Student: The target is an archaeal DsrE family protein. Its sequence is: MCGKLLVVILSGDDQYKVQWGLRLALNSYRHPYGEKLVDDVKVLLFGLGCSIVNPKMPYYEKFKERINALTDASVEVATCVSIVKQINLEEESKVLGIKLVHASVYTSQCVSEGYTIMTF

The starting binder is a 116-residue nanobody, numbered sequentially along its chain: QVQLVESGGGLVRTGGSLRLSCAASGSISATRKVKWYRQAPGLQREWIATIPPRGRANYASSVEGRFTGSRENEETVYLYLNNLEPEDTAVYYCEVGSLTSGESYWGQGTQVTVSS

Predicted complex (target, then binder):
């Protein structure tokens, strides 16, 4: 096994961190030149990262494009169900194919399964 | 350009079931995320399901527990409609995003009519 990566997007107010974090996730799973670099990649939107699916956010169209690229490539993208319900973005997350999870349970499962965690 | 075709609609009684199909020219739907929408007369189009290439589908709360998306083969995405009610009467559409432009491809729609 070549390893497993969990990318956590925390800094939803920093468009560079969001975009590079999402790009890193895709490229780690599906390198542009054809080599798969890790066995699995997952993405968790947490904290302010849960809000990047808000259509009113600056750079939303770019965030949507990168999320769609991930979910179309079968990289699992998850978000914190409690946060998206509180900020009324549950449907926006679901429409994009994002999995709603309990973030503490989800991260604990990733740790137990040997995922290396990177935060952006 | 991708052309999508929905099928499987029809007239059904309350409590009945239908299976809708979404097929794309060149089998593109089998490898891409497929979304289902519906539009009742006089209402705005409503998102009802997103079915990824792999993994679990997402559903709108109005249909969760009753509708199930499925990829049973490489060419077609299905939406099973169970326990149908008159409020489910609508034209149902599938949608796939363009790989190159960000535009959406839509089918012509398939009519579902639920009689009491």
């Amino acid at each position: 096994m070549c390893g497993k990566l969990l990318v956590v997007i925390l800094s939803g107010d920093d468009q560079y961190k969001v975009q590079w974090g999402l790009r890193l996730a895709l490229n780690s799973y599906r390198h542009p030149y054809g080599e798969k670099l890790v066995d699995d990649v997952k993405v968790l939107l947490f904290g302010l990262g849960c809000s990047i699916v808000n259509p009113k956010m600056p750079y939303y169209e770019k965030f949507k494009e990168r999320i769609n690229a991930l979910t179309d490539a079968s990289v699992e993208v998850a978000t914190c169900v409690s946060i998206v319900k509180q900020i009324n973005l549950e449907e926006e997350s679901k429409v994009l194919g994002i999995k709603l999870v309990h973030a503490s349970v989800y991260t604990s499962q990733c740790v137990s399964e040997g995922y290396t965690i990177m935060t952006f | 350009q991708v052309q999508l075709v929905e099928s499987g609609g029809g007239l059904v009684r309350t409590g009945g079931s239908l299976r809708l199909s979404c097929a794309a020219s060149g089998s593109i739907s089998a490898t891409r995320k497929v979304k289902w929408y519906r539009q009742a007369p006089g209402l705005q189009r409503e998102w009802i399901a997103t079915i990824p290439p792999r993994g679990r589908a997402n559903y709108a709360s109005s249909v969760e527990g009753r509708f199930t998306g499925s990829r049973e083969n490489e060419e077609t995405v299905y939406l099973y409609l169970n326990n149908l009610e008159p409020e489910d009467t609508a034209v149902y559409y599938c949608e796939v995003g363009s790989l190159t432009s960000g535009e959406s491809y839509w089918g012509q729609g398939t009519q579902v009519t639920v009689s009491s």

Where does it sit on the target?

Tutor: On a largely helical patch. Binder K33 in CDR1 hydrogen-bonds to target N68, T71 and D72. In CDR2, T50 bonds to the backbone of target V95, and N58 to that of target K94 and I98. Framework W47 rests against target E91, K94 and V95, while framework E64 forms a salt bridge with that same lysine. All structures and binding effects here are computed predictions, not laboratory measurements.

Student: What does R32I in the binder's CDR1 do?

Tutor: It is predicted to diminish binding sharply. R32 only grazes target D72, yet the mutant cannot be placed reliably. Losing a positive charge near the aspartate may matter, though so light a contact hardly explains the drop.

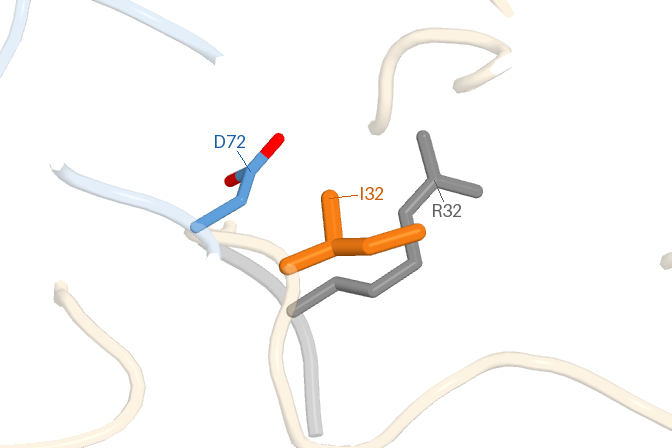
R32I overlaid on the earlier pose beside target D72, with the old side chain gray, the new one orange and target residues blue. Throughout, dashed lines are the polar contacts of just the one model drawn; the description keeps to bonds found in a majority of the models.

Student: And N58D in CDR2?

Tutor: It is predicted to bind far worse. Asparagine bonds to the backbone of target K94 and I98, whereas the mutant has no dependable pose. Aspartate keeps the shape but cannot donate a side-chain hydrogen bond, so it probably suits backbone carbonyls poorly.

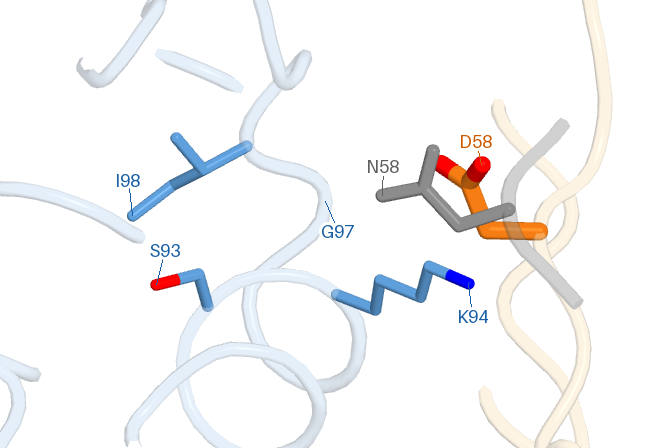
N58D with target S93, K94, G97 and I98.

Student: How about K33Q?

Tutor: That is predicted to be neutral, so the starting sequence remains the working design. Glutamine loses the bond to target N68 but keeps those to T71 and D72, suggesting that a positive charge is dispensable here.

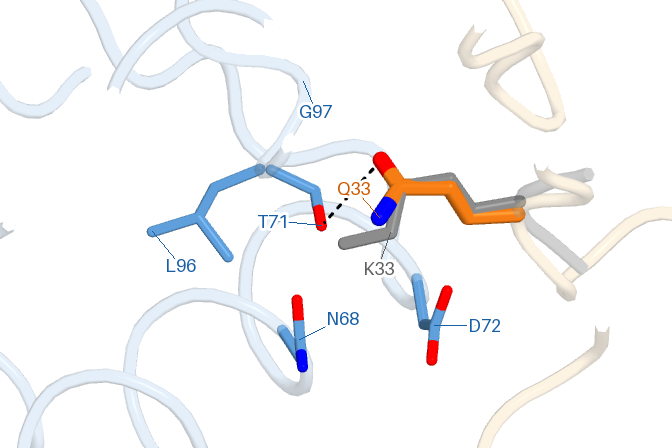
K33Q with target N68, T71 and D72.

Student: What happens with T31L?

Tutor: It is predicted to boost binding and joins the working design. Threonine brushes target D72, while leucine makes no lasting contact. Elsewhere, binder R54 gains a salt bridge with target D40, so the benefit may be indirect.

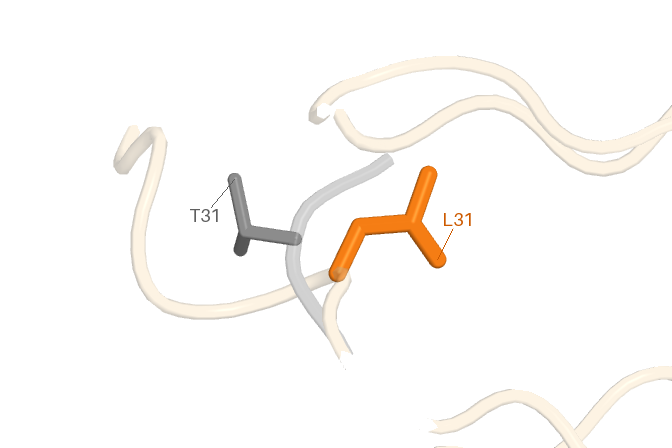
T31L, with no target residue near enough to show.

Student: And S104D in CDR3?

Tutor: It is predicted to be strongly deleterious. S104 has no stable target partner and the mutant's placement is uncertain, so the contacts offer no explanation.

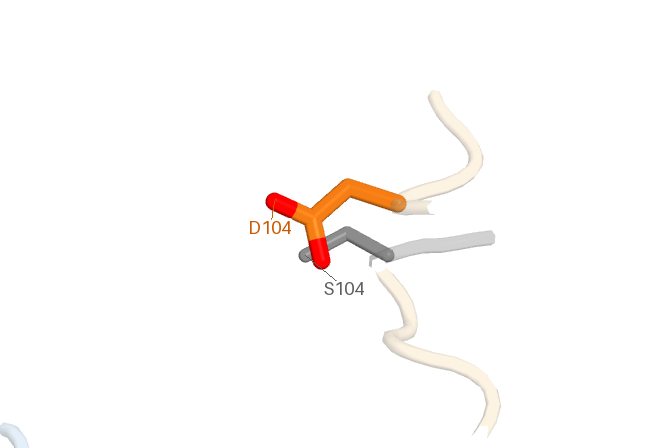
S104D, with no target residue in drawing range.

Student: Suppose K35M, T50I, P53I and N58Q come together?

Tutor: That mutant comes out far behind in the prediction, with no reliable pose. In the working design, K35 and T50 meet target V95, P53 lies against target T71 and D72, and N58 holds the target backbone. Isoleucine lacks threonine's hydroxyl and glutamine pushes the amide farther out. Either could break hydrogen bonds, but no single substitution can be blamed.

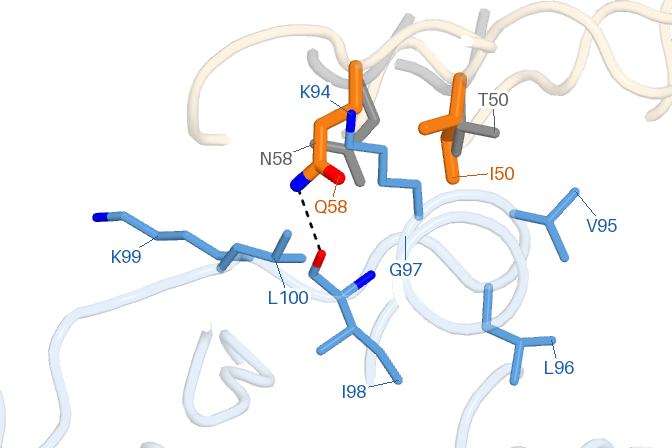
N58Q and T50I along target K94 through L100.

Student: What about R54Q alone?

Tutor: It is predicted to bind about equally well, and R54 stays. The salt bridge to target D40 gives way to packing against target S74, so that bridge seems replaceable.

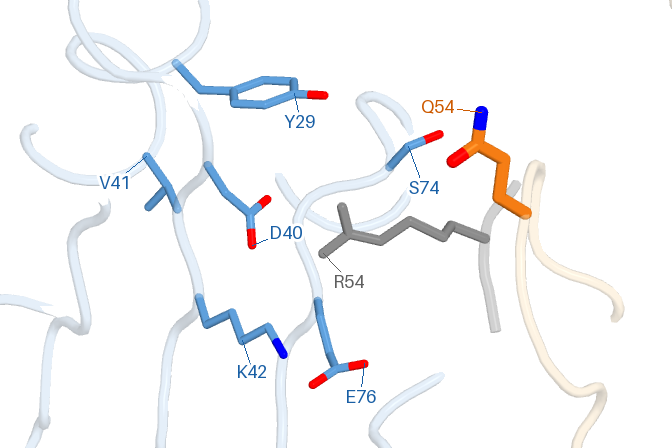
R54Q with target Y29, D40 and S74.

Student: How do R32Q, K35M and N58Y fare together?

Tutor: They make a much poorer predicted binder, which cannot be positioned with confidence. The original residues touch target D72, V95 and the K94 and I98 backbone, respectively. A tyrosine ring may be too bulky for asparagine's place, but two positive charges also vanish, leaving the cause unresolved.

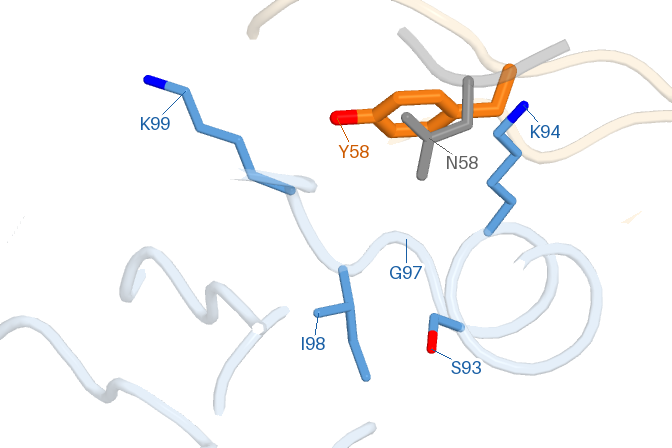
N58Y with target K94, G97, I98 and K99.

Student: And K33Q with L99N and S101E?

Tutor: This combination is predicted to bind better, and all three enter the working design. Q33 keeps only the bond to target T71, giving up lysine's contacts with target N68, D72 and L96. Binder N99 loses leucine's packing against target D72, position 101 has no steady partner before or after, and the binder's R54 salt bridge disappears. These losses don't explain the gain. Since K33Q alone is neutral in an earlier background, the CDR3 substitutions may contribute.

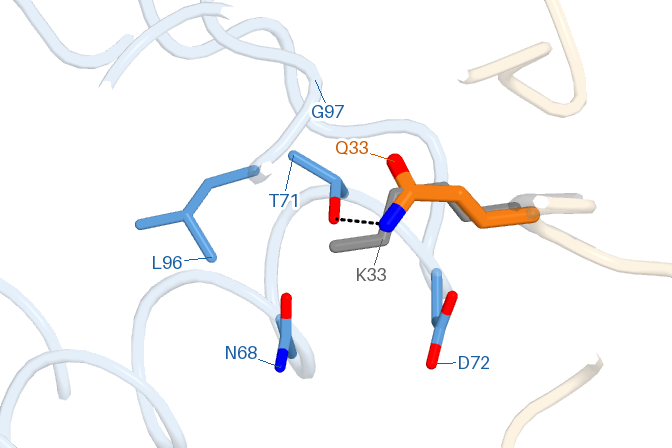
K33Q with target N68, T71, D72 and L96.

Student: What of I28L, N58V, G102Y and S104D?

Tutor: Together they are predicted to diminish binding greatly, and no trustworthy pose emerges. Of the original four, only N58 engages the target, through hydrogen bonds that a valine side chain cannot make. However, S104D is damaging by itself, so valine need not be the cause.

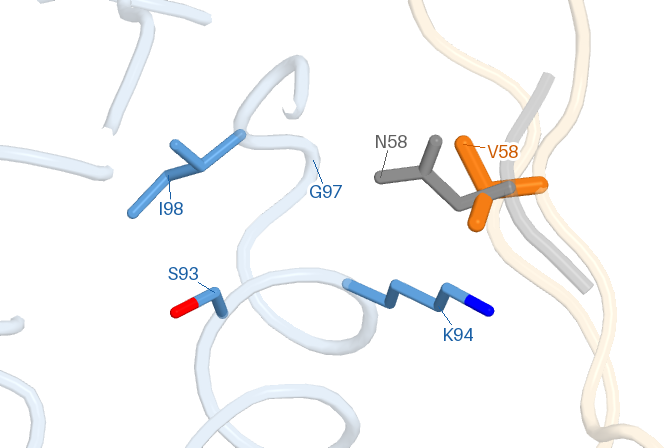
N58V with target S93, K94, G97 and I98.

Student: And K35Y, R54L, N58W and Y59F?

Tutor: This mutant is predicted to bind far worse, and its position is uncertain. Beforehand, R54 only skims target Y29 and S74, and Y59 skims target K94. K35 and N58 sit more closely, against target V95 and the neighboring backbone. Large rings at those two positions could crowd the interface, although neither is examined alone.

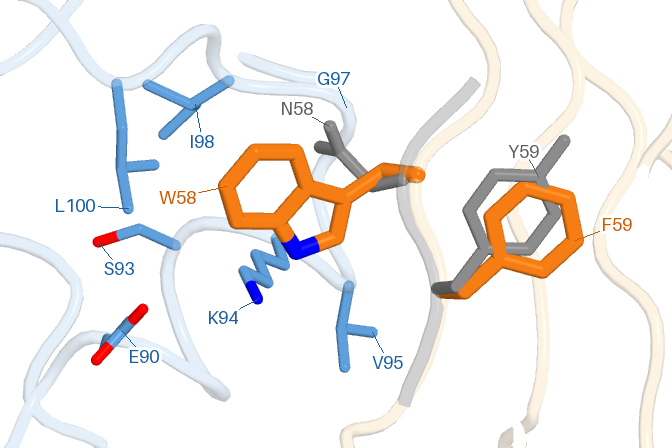
N58W and Y59F overlaid on the earlier pose, near target K94, V95 and I98.

Student: What does P52M do in CDR2?

Tutor: It is predicted to be beneficial and is carried forward. Proline has no lasting contact, whereas methionine reaches target T71 and G97. Its long, flexible side chain plausibly fills space beside the glycine, which has no side chain to obstruct it. Binder R56 also gains a bond to the target G97 backbone and packs against target K99.

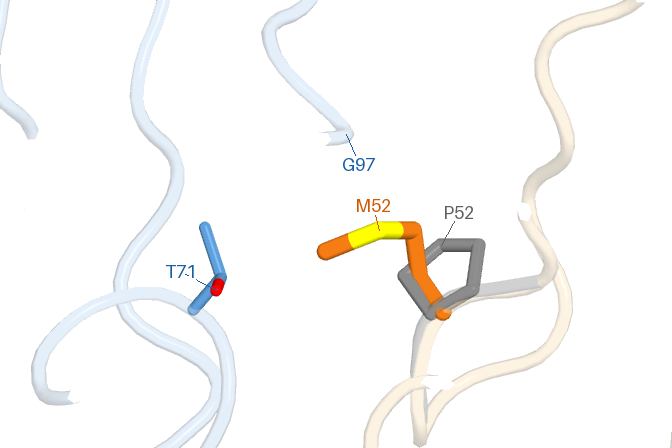
P52M with target T71 and G97.

Student: How about R32N, Q33V and P53G?

Tutor: They come out far behind in the prediction. R32 and P53 both lean on target D72, which asparagine merely grazes and glycine leaves. Q33, bonded in the current model to target N68, T71 and D72, becomes a valine that just packs against T71. Binder N99 gains a bond to target D72, and binder E101 leaves the like-charged target E65, but apparently neither compensates. The substitutions' separate effects are unknown.

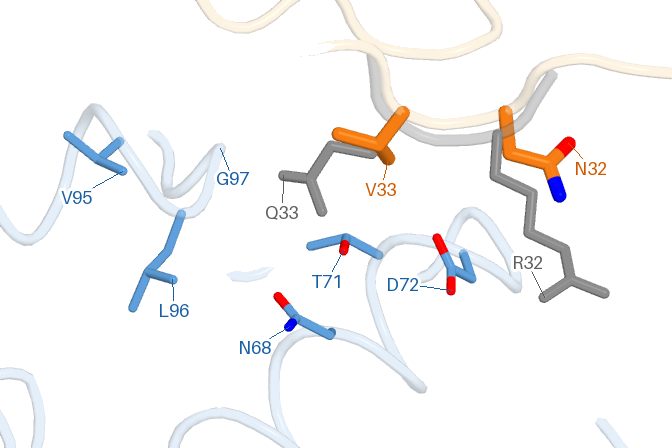
Q33V and R32N with target N68, T71 and D72.

Student: What about A30S, L31S, V34I and G97H in the binder?

Tutor: That mutant is a better predicted binder and becomes the working design. None of the four old residues has a steady contact. Now S31 brushes target D72 and H97 brushes target N68. Binder K35 and N99 gain bonds to the backbone of target V95 and E65, respectively, while Q33 loses its backbone bond to target D72. Binder E101 also parts from target E65. New bonds and less repulsion may explain the gain, but the credit belongs to the group.

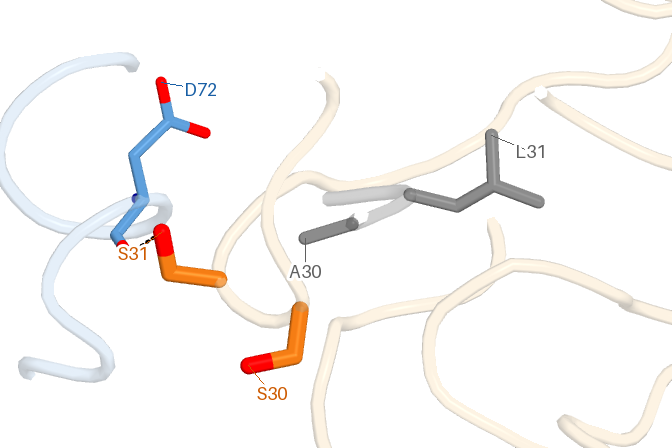
L31S and A30S near target D72, with the earlier binder overlaid on the mutant's pose.

Student: What does R56K do?

Tutor: It is predicted to bind worse, so R56 stays. Lysine loses both the bond to the target G97 backbone and the packing against target K99, although binder Q33 and P53 regain contacts with target D72. The charge is unchanged, so arginine's reach and broad hydrogen-bonding group probably matter.

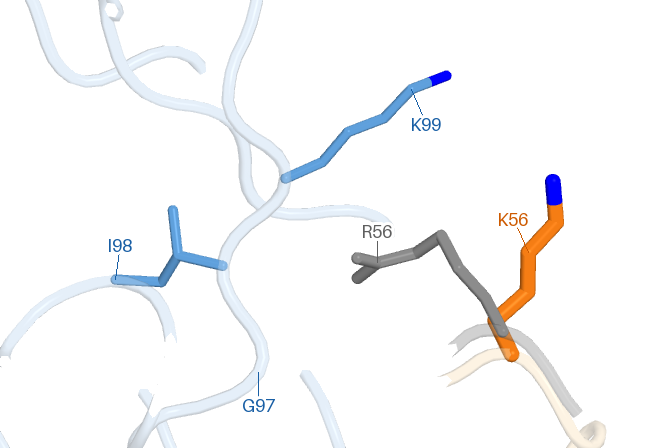
R56K with target G97, I98 and K99.

Student: And S31V?

Tutor: It is predicted to be neutral and is not kept. Valine, like serine, scarcely reaches target D72, so the hydroxyl appears unimportant.

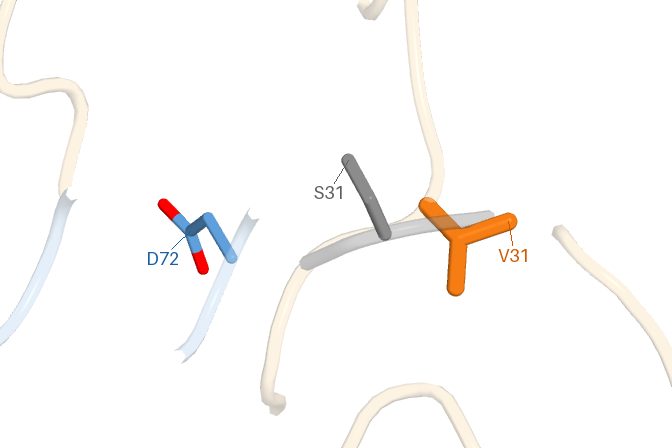
S31V beside target D72.

Student: What about S31N?

Tutor: It comes out about level in the prediction, and S31 stays. Asparagine keeps the faint contact with target D72 and adds another with target R30, consistent with a tolerant position at the rim.

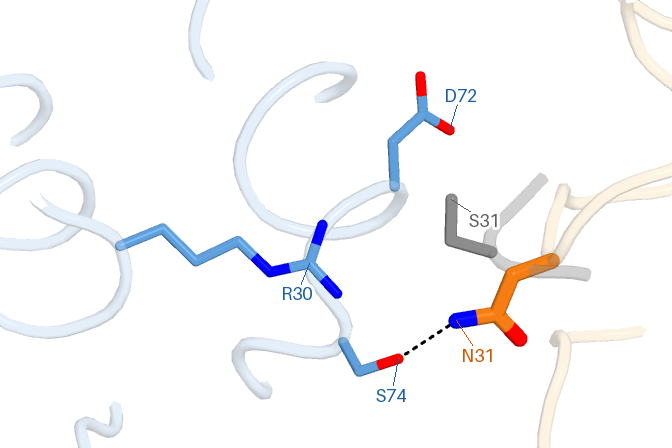
S31N with target R30, D72 and S74.

Student: Which design is best overall?

Tutor: The one carrying A30S, T31S, K33Q, V34I, P52M, G97H, L99N and S101E relative to the start. It is predicted to bind far better than the starting nanobody, with a confidently modelled interface: QVQLVESGGGLVRTGGSLRLSCAASGSISSSRQIKWYRQAPGLQREWIATIMPRGRANYASSVEGRFTGSRENEETVYLYLNNLEPEDTAVYYCEVHSNTEGESYWGQGTQVTVSS

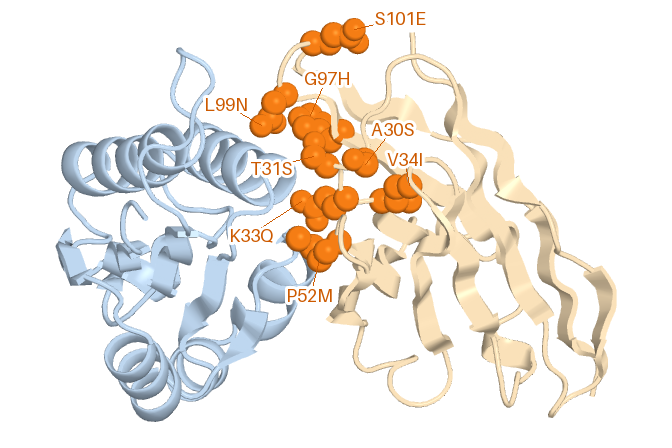
The final complex, with the target pale blue, the binder pale orange and side chains that differ from the start as orange spheres.

Student: So what does this target want from a binder?

Tutor: The predictions favor hydrogen bonds to its exposed backbone. Binder K35 and T50 bond to target V95, R56 to target G97, N58 to target K94 and I98, and N99 to target E65. Around these, the binder's aromatic W47 covers target E91, K94 and V95, its acidic E64 pairs with target K94, and its flexible, nonpolar M52 lies against target T71 and G97.

On the binder, they favor arginine at 32 beside target D72, a hydrogen-bonding side chain at 33 for target T71, arginine over lysine at 56, and the short amide of asparagine at 58. Position 31 accepts several side chains. They disfavor R32I, S104D and every mutant that replaces N58 or K35, although only N58D isolates position 58 and K35 never changes alone.